The surface of thymidine kinase covered by this nanobody was a group of helices and their neighboring loops, where charged and polar side chains surrounded a few aromatic and aliphatic ones. Every structure and binding effect described here was predicted by computation, not measured.

Target sequence: MKYVGRLDVEMGGMFSGKSEELIRKCRRAEIAGNKVQVFKPKLDDRYSDTEVVTHYGRSIECEVVTNSQDLYRRVQPDTSVVAIDEVQFFDDRIYEIIMHLKRDKGIDVIVAGLDMWASGEPVMIVAKLAAVSNDVQKFHAVCQDTGEDAYISYCTVEKDGDVLVGGTDKYIALSEKAYLKRLNK

Starting nanobody: DVQLVESGGGLVQPGGSLRLSCAYSGSTFSSNGMDWYRQAPGKERELVAGIGKTYSYYADSTNYADSVKGRFTISRDSAKNTVYLQMNSLKPEDTAVYYCNAFIVTTGDIEDYWGQGTQVTVSS

Backbone model:
Amino acid sequence: MKYVGRLDVEMGGMFSGKSEELIRKCRRAEIAGNKVQVFKPKLDDRYSDTEVVTHYGRSIECEVVTNSQDLYRRVQPDTSVVAIDEVQFFDDRIYEIIMHLKRDKGIDVIVAGLDMWASGEPVMIVAKLAAVSNDVQKFHAVCQDTGEDAYISYCTVEKDGDVLVGGTDKYIALSEKAYLKRLNK
Amino acid sequence: DVQLVESGGGLVQPGGSLRLSCAYSGSTFSSNGMDWYRQAPGKERELVAGIGKTYSYYADSTNYADSVKGRFTISRDSAKNTVYLQMNSLKPEDTAVYYCNAFIVTTGDIEDYWGQGTQVTVSS
Repeated sequence: MKYVGRLDVEMGGMFSGKSEELIRKCRRAEIAGNKVQVFKPKLDDRYSDTEVVTHYGRSIECEVVTNSQDLYRRVQPDTSVVAIDEVQFFDDRIYEIIMHLKRDKGIDVIVAGLDMWASGEPVMIVAKLAAVSNDVQKFHAVCQDTGEDAYISYCTVEKDGDVLVGGTDKYIALSEKAYLKRLNK
Repeated sequence: DVQLVESGGGLVQPGGSLRLSCAYSGSTFSSNGMDWYRQAPGKERELVAGIGKTYSYYADSTNYADSVKGRFTISRDSAKNTVYLQMNSLKPEDTAVYYCNAFIVTTGDIEDYWGQGTQVTVSS
């Protein structure tokens, strides 16, 4: 009988704390004696971050991978926990790779990703993973305009469509009310 | 069955260009990713470039190893079932056997297809 791993999903907008929760779960897994590998995707060459993520004195060593296949090939035989940050930026092989790691390799998988695009539309890969997961946490930030809970990562620069392009310094966190107010002007 | 055939390798001087091709047949590749790898003598096979679709976009996206950024371009022509690697500003360090790869993951199975490889030699 084969061990089947867990899938935990940490979802939310930018600035919501989802990556910090991923780090927290990874640290606890390490304390419990698990071998943990943490991955994040390499973004556009001009805007890619190739360094280990550090957040106000918090960090975890991660492997920056080029695509979903690169991630899979780097998973070591003795790894028992795989964490994936920014899961929405991988190619479409990522879903089946996650399910293979969980179901066929018995690896516990933790993912962090955006729940919505800047338009407010759902990020479909994260929604799909949440639906089949064992645990989901939905995070929010503080609204830049009102101080309320914020669910929208609002783009402060003009962009074409819902396609996410570029750096995180172009977004602010808004409540739905504040978002709608900005759309209505 | 998936079959992959590379072509376009050869001998070129530093600063030169080559265009590699990978003809593919078999399973449906329009939704799958395709990657180029290379292996230099005495070294492990390494990822060079990849092309495929993302859940966020239905158009192809591309990715590159740091060592080839700005010099190599991956593209594909689905009507010809061919993936290309345009290699410009070639350096001696680019000398390797270049392989194309189709890596297909399904629940309960991994299908990993490689071509036979094509030699690229960059030498004065």

Residues are numbered sequentially along each chain, not by an antibody convention. The nanobody's CDR3 lay against the target helices bearing Y72 and H100, CDR2 reached toward target D92 and W117, and CDR1 and the framework met the region around target Q69. Each variant was made from and compared with the template, the best design up to that point. All edits were in the binder.

The first edit, D35→L, replaced a CDR1 aspartate that hydrogen-bonded to target N67 and Q69 and formed a salt bridge with target R93. Predicted affinity decreased sharply, and the starting design remained the template. The complex could not be modelled reliably, but a plausible explanation is that leucine brought a bulkier group, unable to hydrogen-bond, into a polar site.

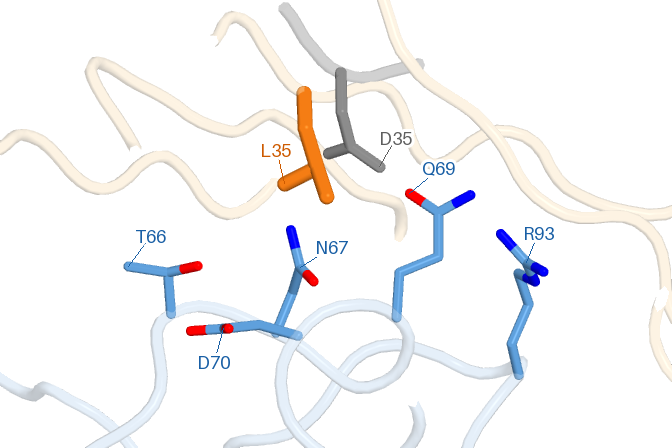
Binder edit D35→L, with the old side chain in gray, the new one in orange and target residues, including N67, Q69 and R93, in blue. Only one of the repeated predictions is pictured each time, with dashes for its possible hydrogen bonds; the discussion ignores those that don't recur across predictions.

In CDR3, F103→W enlarged a ring that rested against target Q69, Y72 and R73. The edit was computed to be strongly unfavorable and was discarded. No dependable bound arrangement emerged, so it is only an inference that the indole was too large for the space beside this helix.

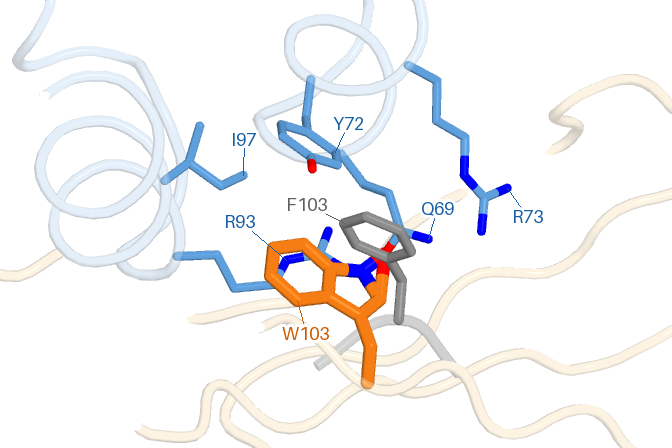
F103→W beside target Q69, Y72, R73, R93 and I97.

S56→N lengthened a CDR2 side chain that touched target W117. Predicted affinity was essentially unchanged, and serine stayed. Asparagine kept that contact, reached target V123 and M124, and hydrogen-bonded to the M124 backbone. Elsewhere, binder T54 left target D91 and binder N101 lost its bond to target R73, which may have offset the gains.

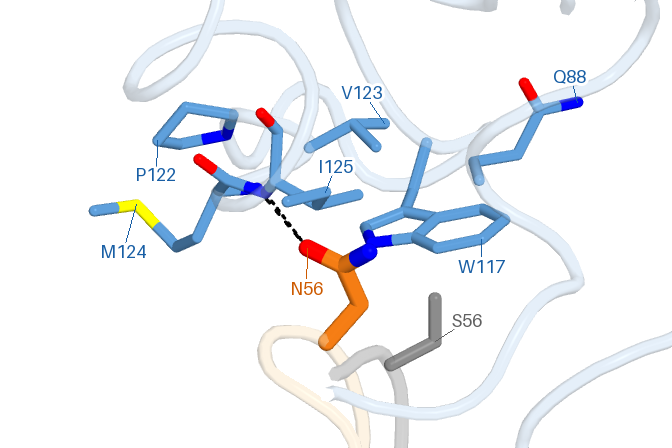
S56→N with target W117, V123, M124 and I125.

The next variant combined D35→S/Y57→W/I110→H. D35 had bonded to target N67, Q69 and R93, Y57 in CDR2 had grazed target V163, and I110 in CDR3 had leaned on target Y72 and H100. The combination underperformed badly in silico and was dropped. With no trustworthy model of the complex, this variant alone could not show which edit was responsible.

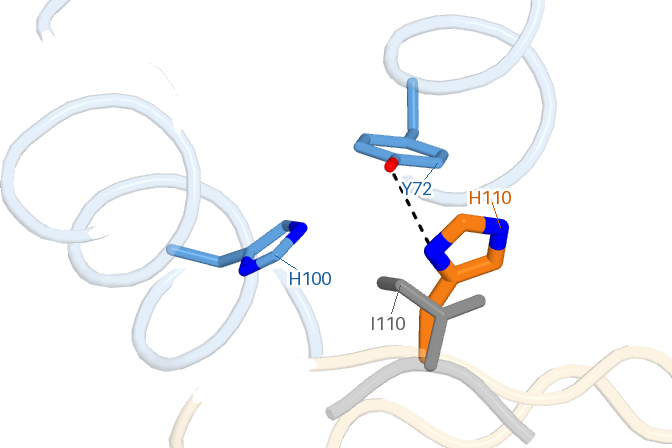
I110→H next to target Y72 and H100.

D35→S was then made alone, shortening the side chain that engaged target N67, Q69 and R93. It was computed to be neutral, leaving the template as it was. Serine retained a hydrogen bond to target Q69, while binder V105 gained contact with target R93 and binder T54 lost target D91. The salt bridge thus appeared dispensable, and the preceding decline probably involved Y57→W, I110→H or an interaction among the edits.

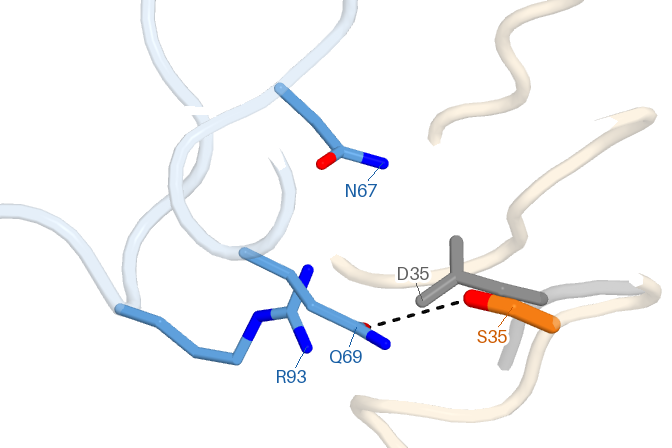
D35→S among target N67, Q69 and R93.

I110→V trimmed a carbon from the CDR3 residue lying against target Y72 and H100. Predicted affinity increased, and this variant became the template. Valine still met H100 but no longer packed against Y72. The contacts alone did not explain the gain, although a smaller hydrophobic group may have let the loop settle more easily.

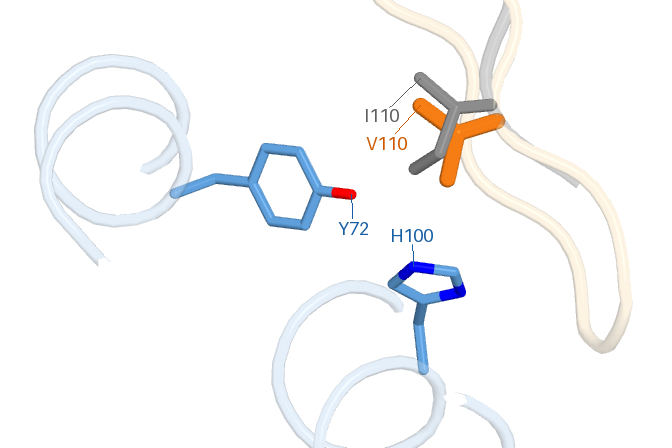
I110→V with target Y72 and H100.

On this template, F103→M exchanged the ring touching target Q69 and Y72 for a flexible, unbranched chain. The modelled interface improved, and the edit was carried forward. Methionine contacted target Q69, Y72 and R73, and binder framework residue L47 regained contact with target D70. Together with the tryptophan result, this suggested that the site preferred an adaptable hydrophobic group to a large rigid one.

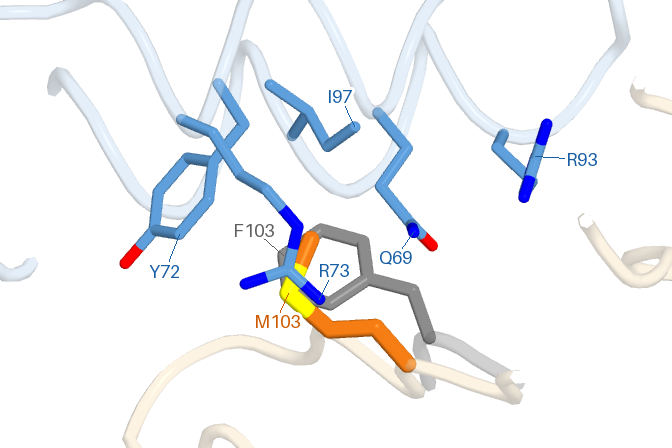
F103→M beside target Q69, Y72, R73, R93 and I97.

D112→V removed the CDR3 carboxylate that paired with target R73. The edit was predicted to diminish binding greatly and was rejected. Valine found no lasting partner, and binder N101 also lost its bond to R73. Binder L47 and K69 parted from target D70 and D44, respectively. Some new packing appeared elsewhere, but it apparently could not replace the polar network around the arginine.

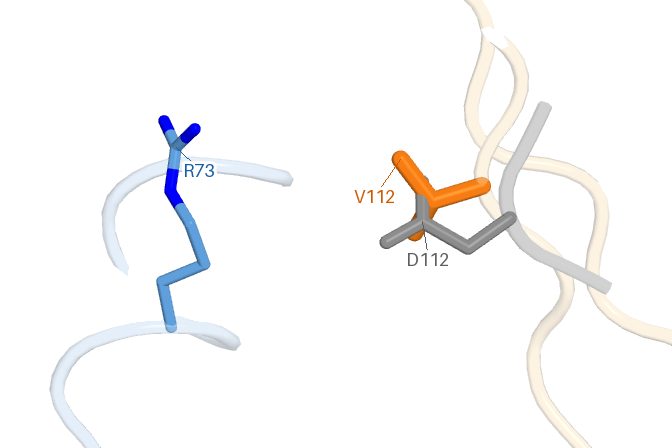
D112→V and target R73.

N101→D/V105→Y/T107→R altered CDR3, where N101 had hydrogen-bonded to target Q69 and R73, V105 had contacted target I97 and H100, and T107 had touched target R103. The modelled interface deteriorated markedly, and none of the edits was kept. D101 held Q69 and formed a salt bridge with R73, but Y105 traded H100 for target E96, R107 had no stable contact, and binder Y37 lost its bond to Q69. The bulk of tyrosine or repulsion between binder R107 and target R103 may have contributed, though neither was isolated.

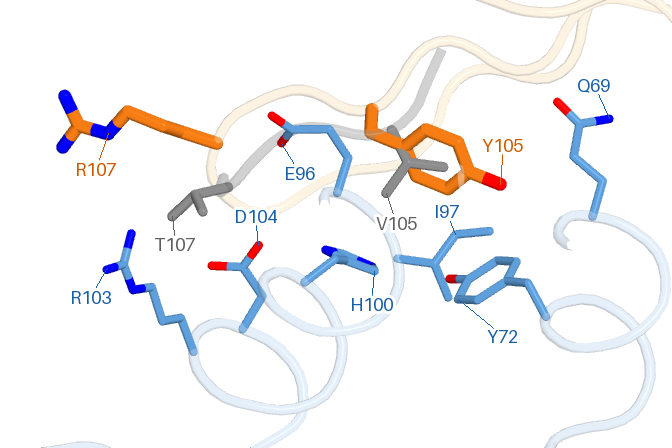
V105→Y and T107→R near target E96, I97, H100 and R103.

S56→D/V105→I/T106→R spanned CDR2 and CDR3. In the template, S56 had no persistent contact, V105 lay on target I97 and H100, and T106 only brushed target E96, H100 and D104. This variant outperformed the template in silico and replaced it. D56 nestled against target W117, V123 and M124, hydrogen-bonding to W117 and to the backbone of M124 and I125. I105 added target Y72, while R106 remained peripheral. In the framework, K69 gained a bond to the target D44 backbone and W114 met target R73. The aspartate's hydrogen bonds and the isoleucine's longer reach were both plausible contributors, but their effects could not be separated.

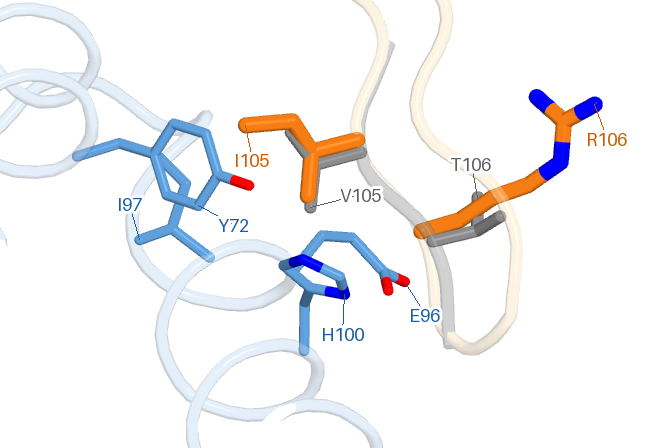
V105→I and T106→R with target Y72, E96, I97 and H100.

M34→I changed a CDR1 residue in marginal contact with target R93. Predicted affinity held steady, and methionine was retained. Isoleucine made no consistent contact. Binder D56 lost its bond to the target I125 backbone and binder W114 left target R73, suggesting that neither interaction was essential.

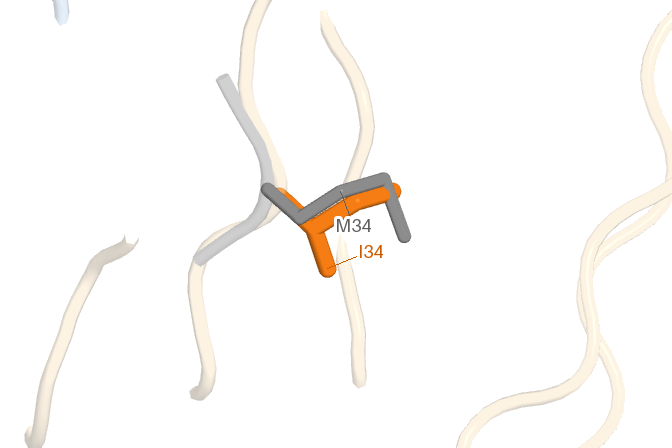
M34→I, with no target residue near enough to draw.

T28→S removed a methyl group from a CDR1 residue that had no regular partner on the target. The variant performed like the template in silico and was not adopted. Serine also stayed clear of the target, which probably explains the indifference.

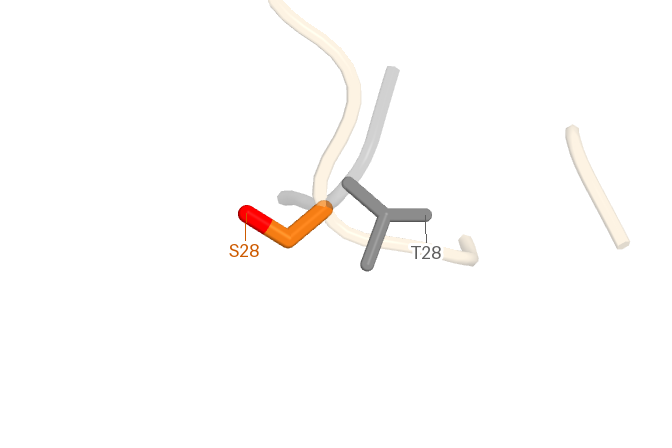
T28→S, with no target residue within drawing range.

In G33→W/T54→N/R106→K, each original residue had only skimmed the target: G33 in CDR1 at R93, T54 in CDR2 at D92, and R106 in CDR3 at E96, H100 and D104. The set was computed to be unfavorable and was set aside. Tryptophan packed against target D91 and R93, while N54 and K106 remained marginal. Binder D56 and K69 lost their bonds to the backbone of target I125 and D44, and binder Y57 slipped from target W117. The large ring may have shifted the nanobody, although the other edits could share the responsibility.

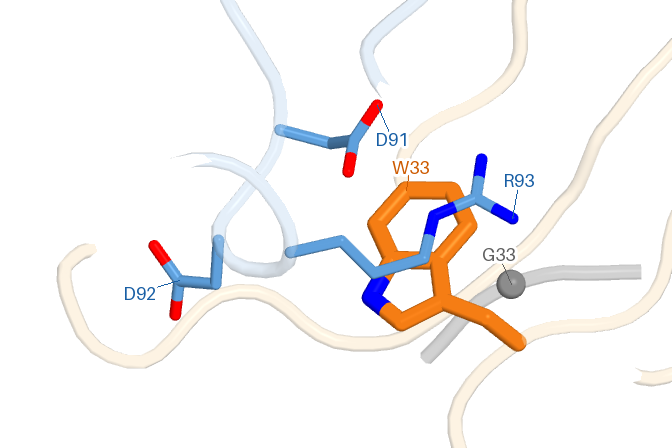
G33→W beside target D91, D92 and R93.

T107→G deleted the CDR3 side chain that rested on target R103. It was predicted neither to boost nor to diminish binding, so threonine stayed. Glycine lost the contact, but binder M103, I105 and V110 picked up target I97, E96 and Y72, respectively. These gains may have been balanced by the loss of interactions between binder Y37, Y57 and K69 and target Q69, W117 and D44.

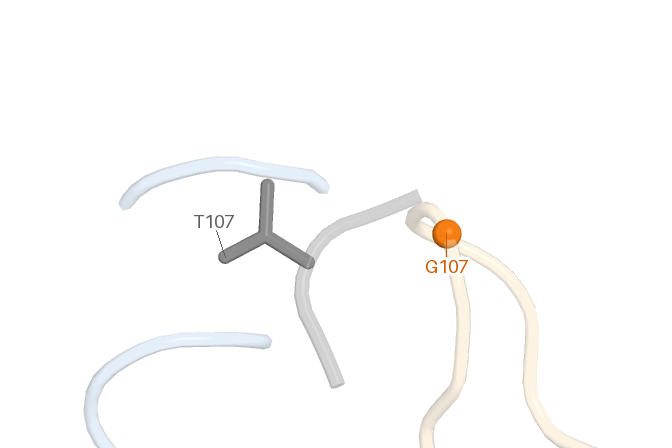
T107→G, with the old binder overlaid on the new pose and no target residue close enough to show.

N32→I placed a hydrophobic group at a CDR1 position that touched target D92. There was little change in predicted affinity, and the template stood. Isoleucine did not maintain the contact, and binder K69 lost its bond to the target D44 backbone, so both interactions seemed to contribute little.

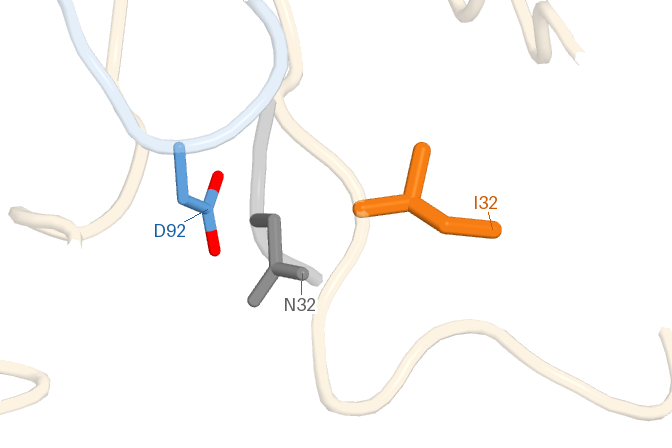
N32→I and target D92.

G33→M/D35→T/Y57→H involved CDR1 and CDR2. G33 had grazed target R93, D35 had bonded to target N67, Q69 and R93, and Y57 had lain against target W117 while hydrogen-bonding to target D162. The combination was computed to be about neutral and was not carried forward. M33 reached target N67 and D91, T35 kept the bond to Q69, and H57 kept the bond to D162 without the W117 contact. Binder Y55 lost its hydrogen bond to target K128. Threonine echoed serine at position 35, although gains and losses among the edits may have cancelled.

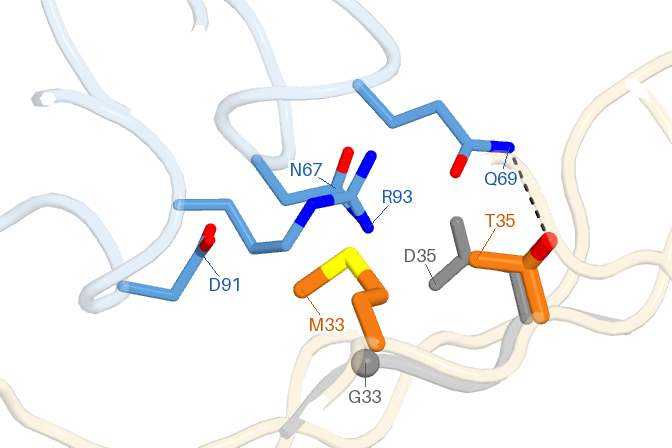
D35→T and G33→M with target N67, Q69, D91 and R93.

The best design overall carried S56→D/F103→M/V105→I/T106→R/I110→V. Its interface was modelled with confidence, and it far outperformed the starting nanobody in silico.

Final nanobody: DVQLVESGGGLVQPGGSLRLSCAYSGSTFSSNGMDWYRQAPGKERELVAGIGKTYDYYADSTNYADSVKGRFTISRDSAKNTVYLQMNSLKPEDTAVYYCNAMIIRTGDVEDYWGQGTQVTVSS

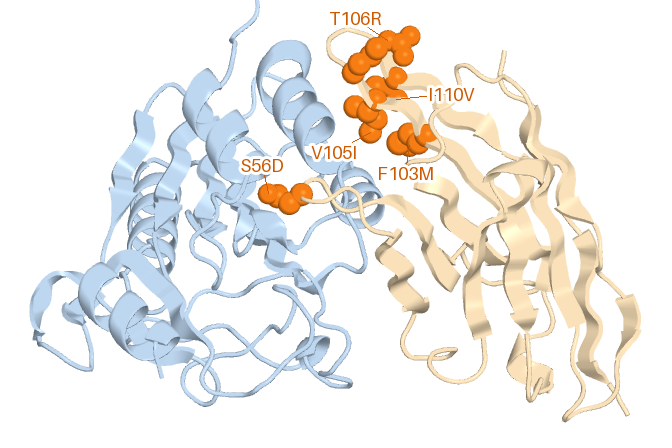
The final complex, with the target in pale blue, the binder in pale orange and the side chains that differ from the start as orange spheres.

Against this surface, the predictions favored moderately sized hydrophobic side chains in CDR3: methionine at binder position 103 beside target Q69 and Y72, valine at 110 on target H100, and, as part of a combined edit, isoleucine at 105 across target Y72, I97 and H100. They also favored keeping the polar partners of target Q69 and R73, namely binder Y37, N101 and, on the clearest evidence, the acidic D112. Binder position 35 appeared to need a small hydrogen-bonding group for target Q69, but not necessarily a charge. In CDR2, the preferred design had an aspartate at 56 bonding to the target backbone near W117, flanked by tyrosines reaching target K128 and D162.

The predictions argued against leucine at binder position 35, tryptophan at 103 and a hydrophobic replacement for the acid at 112. Less certainly, they disfavored large aromatics at 33 and 105. Single edits at the CDR1 fringe offered no computed benefit, and added contacts often brought none when others were lost elsewhere.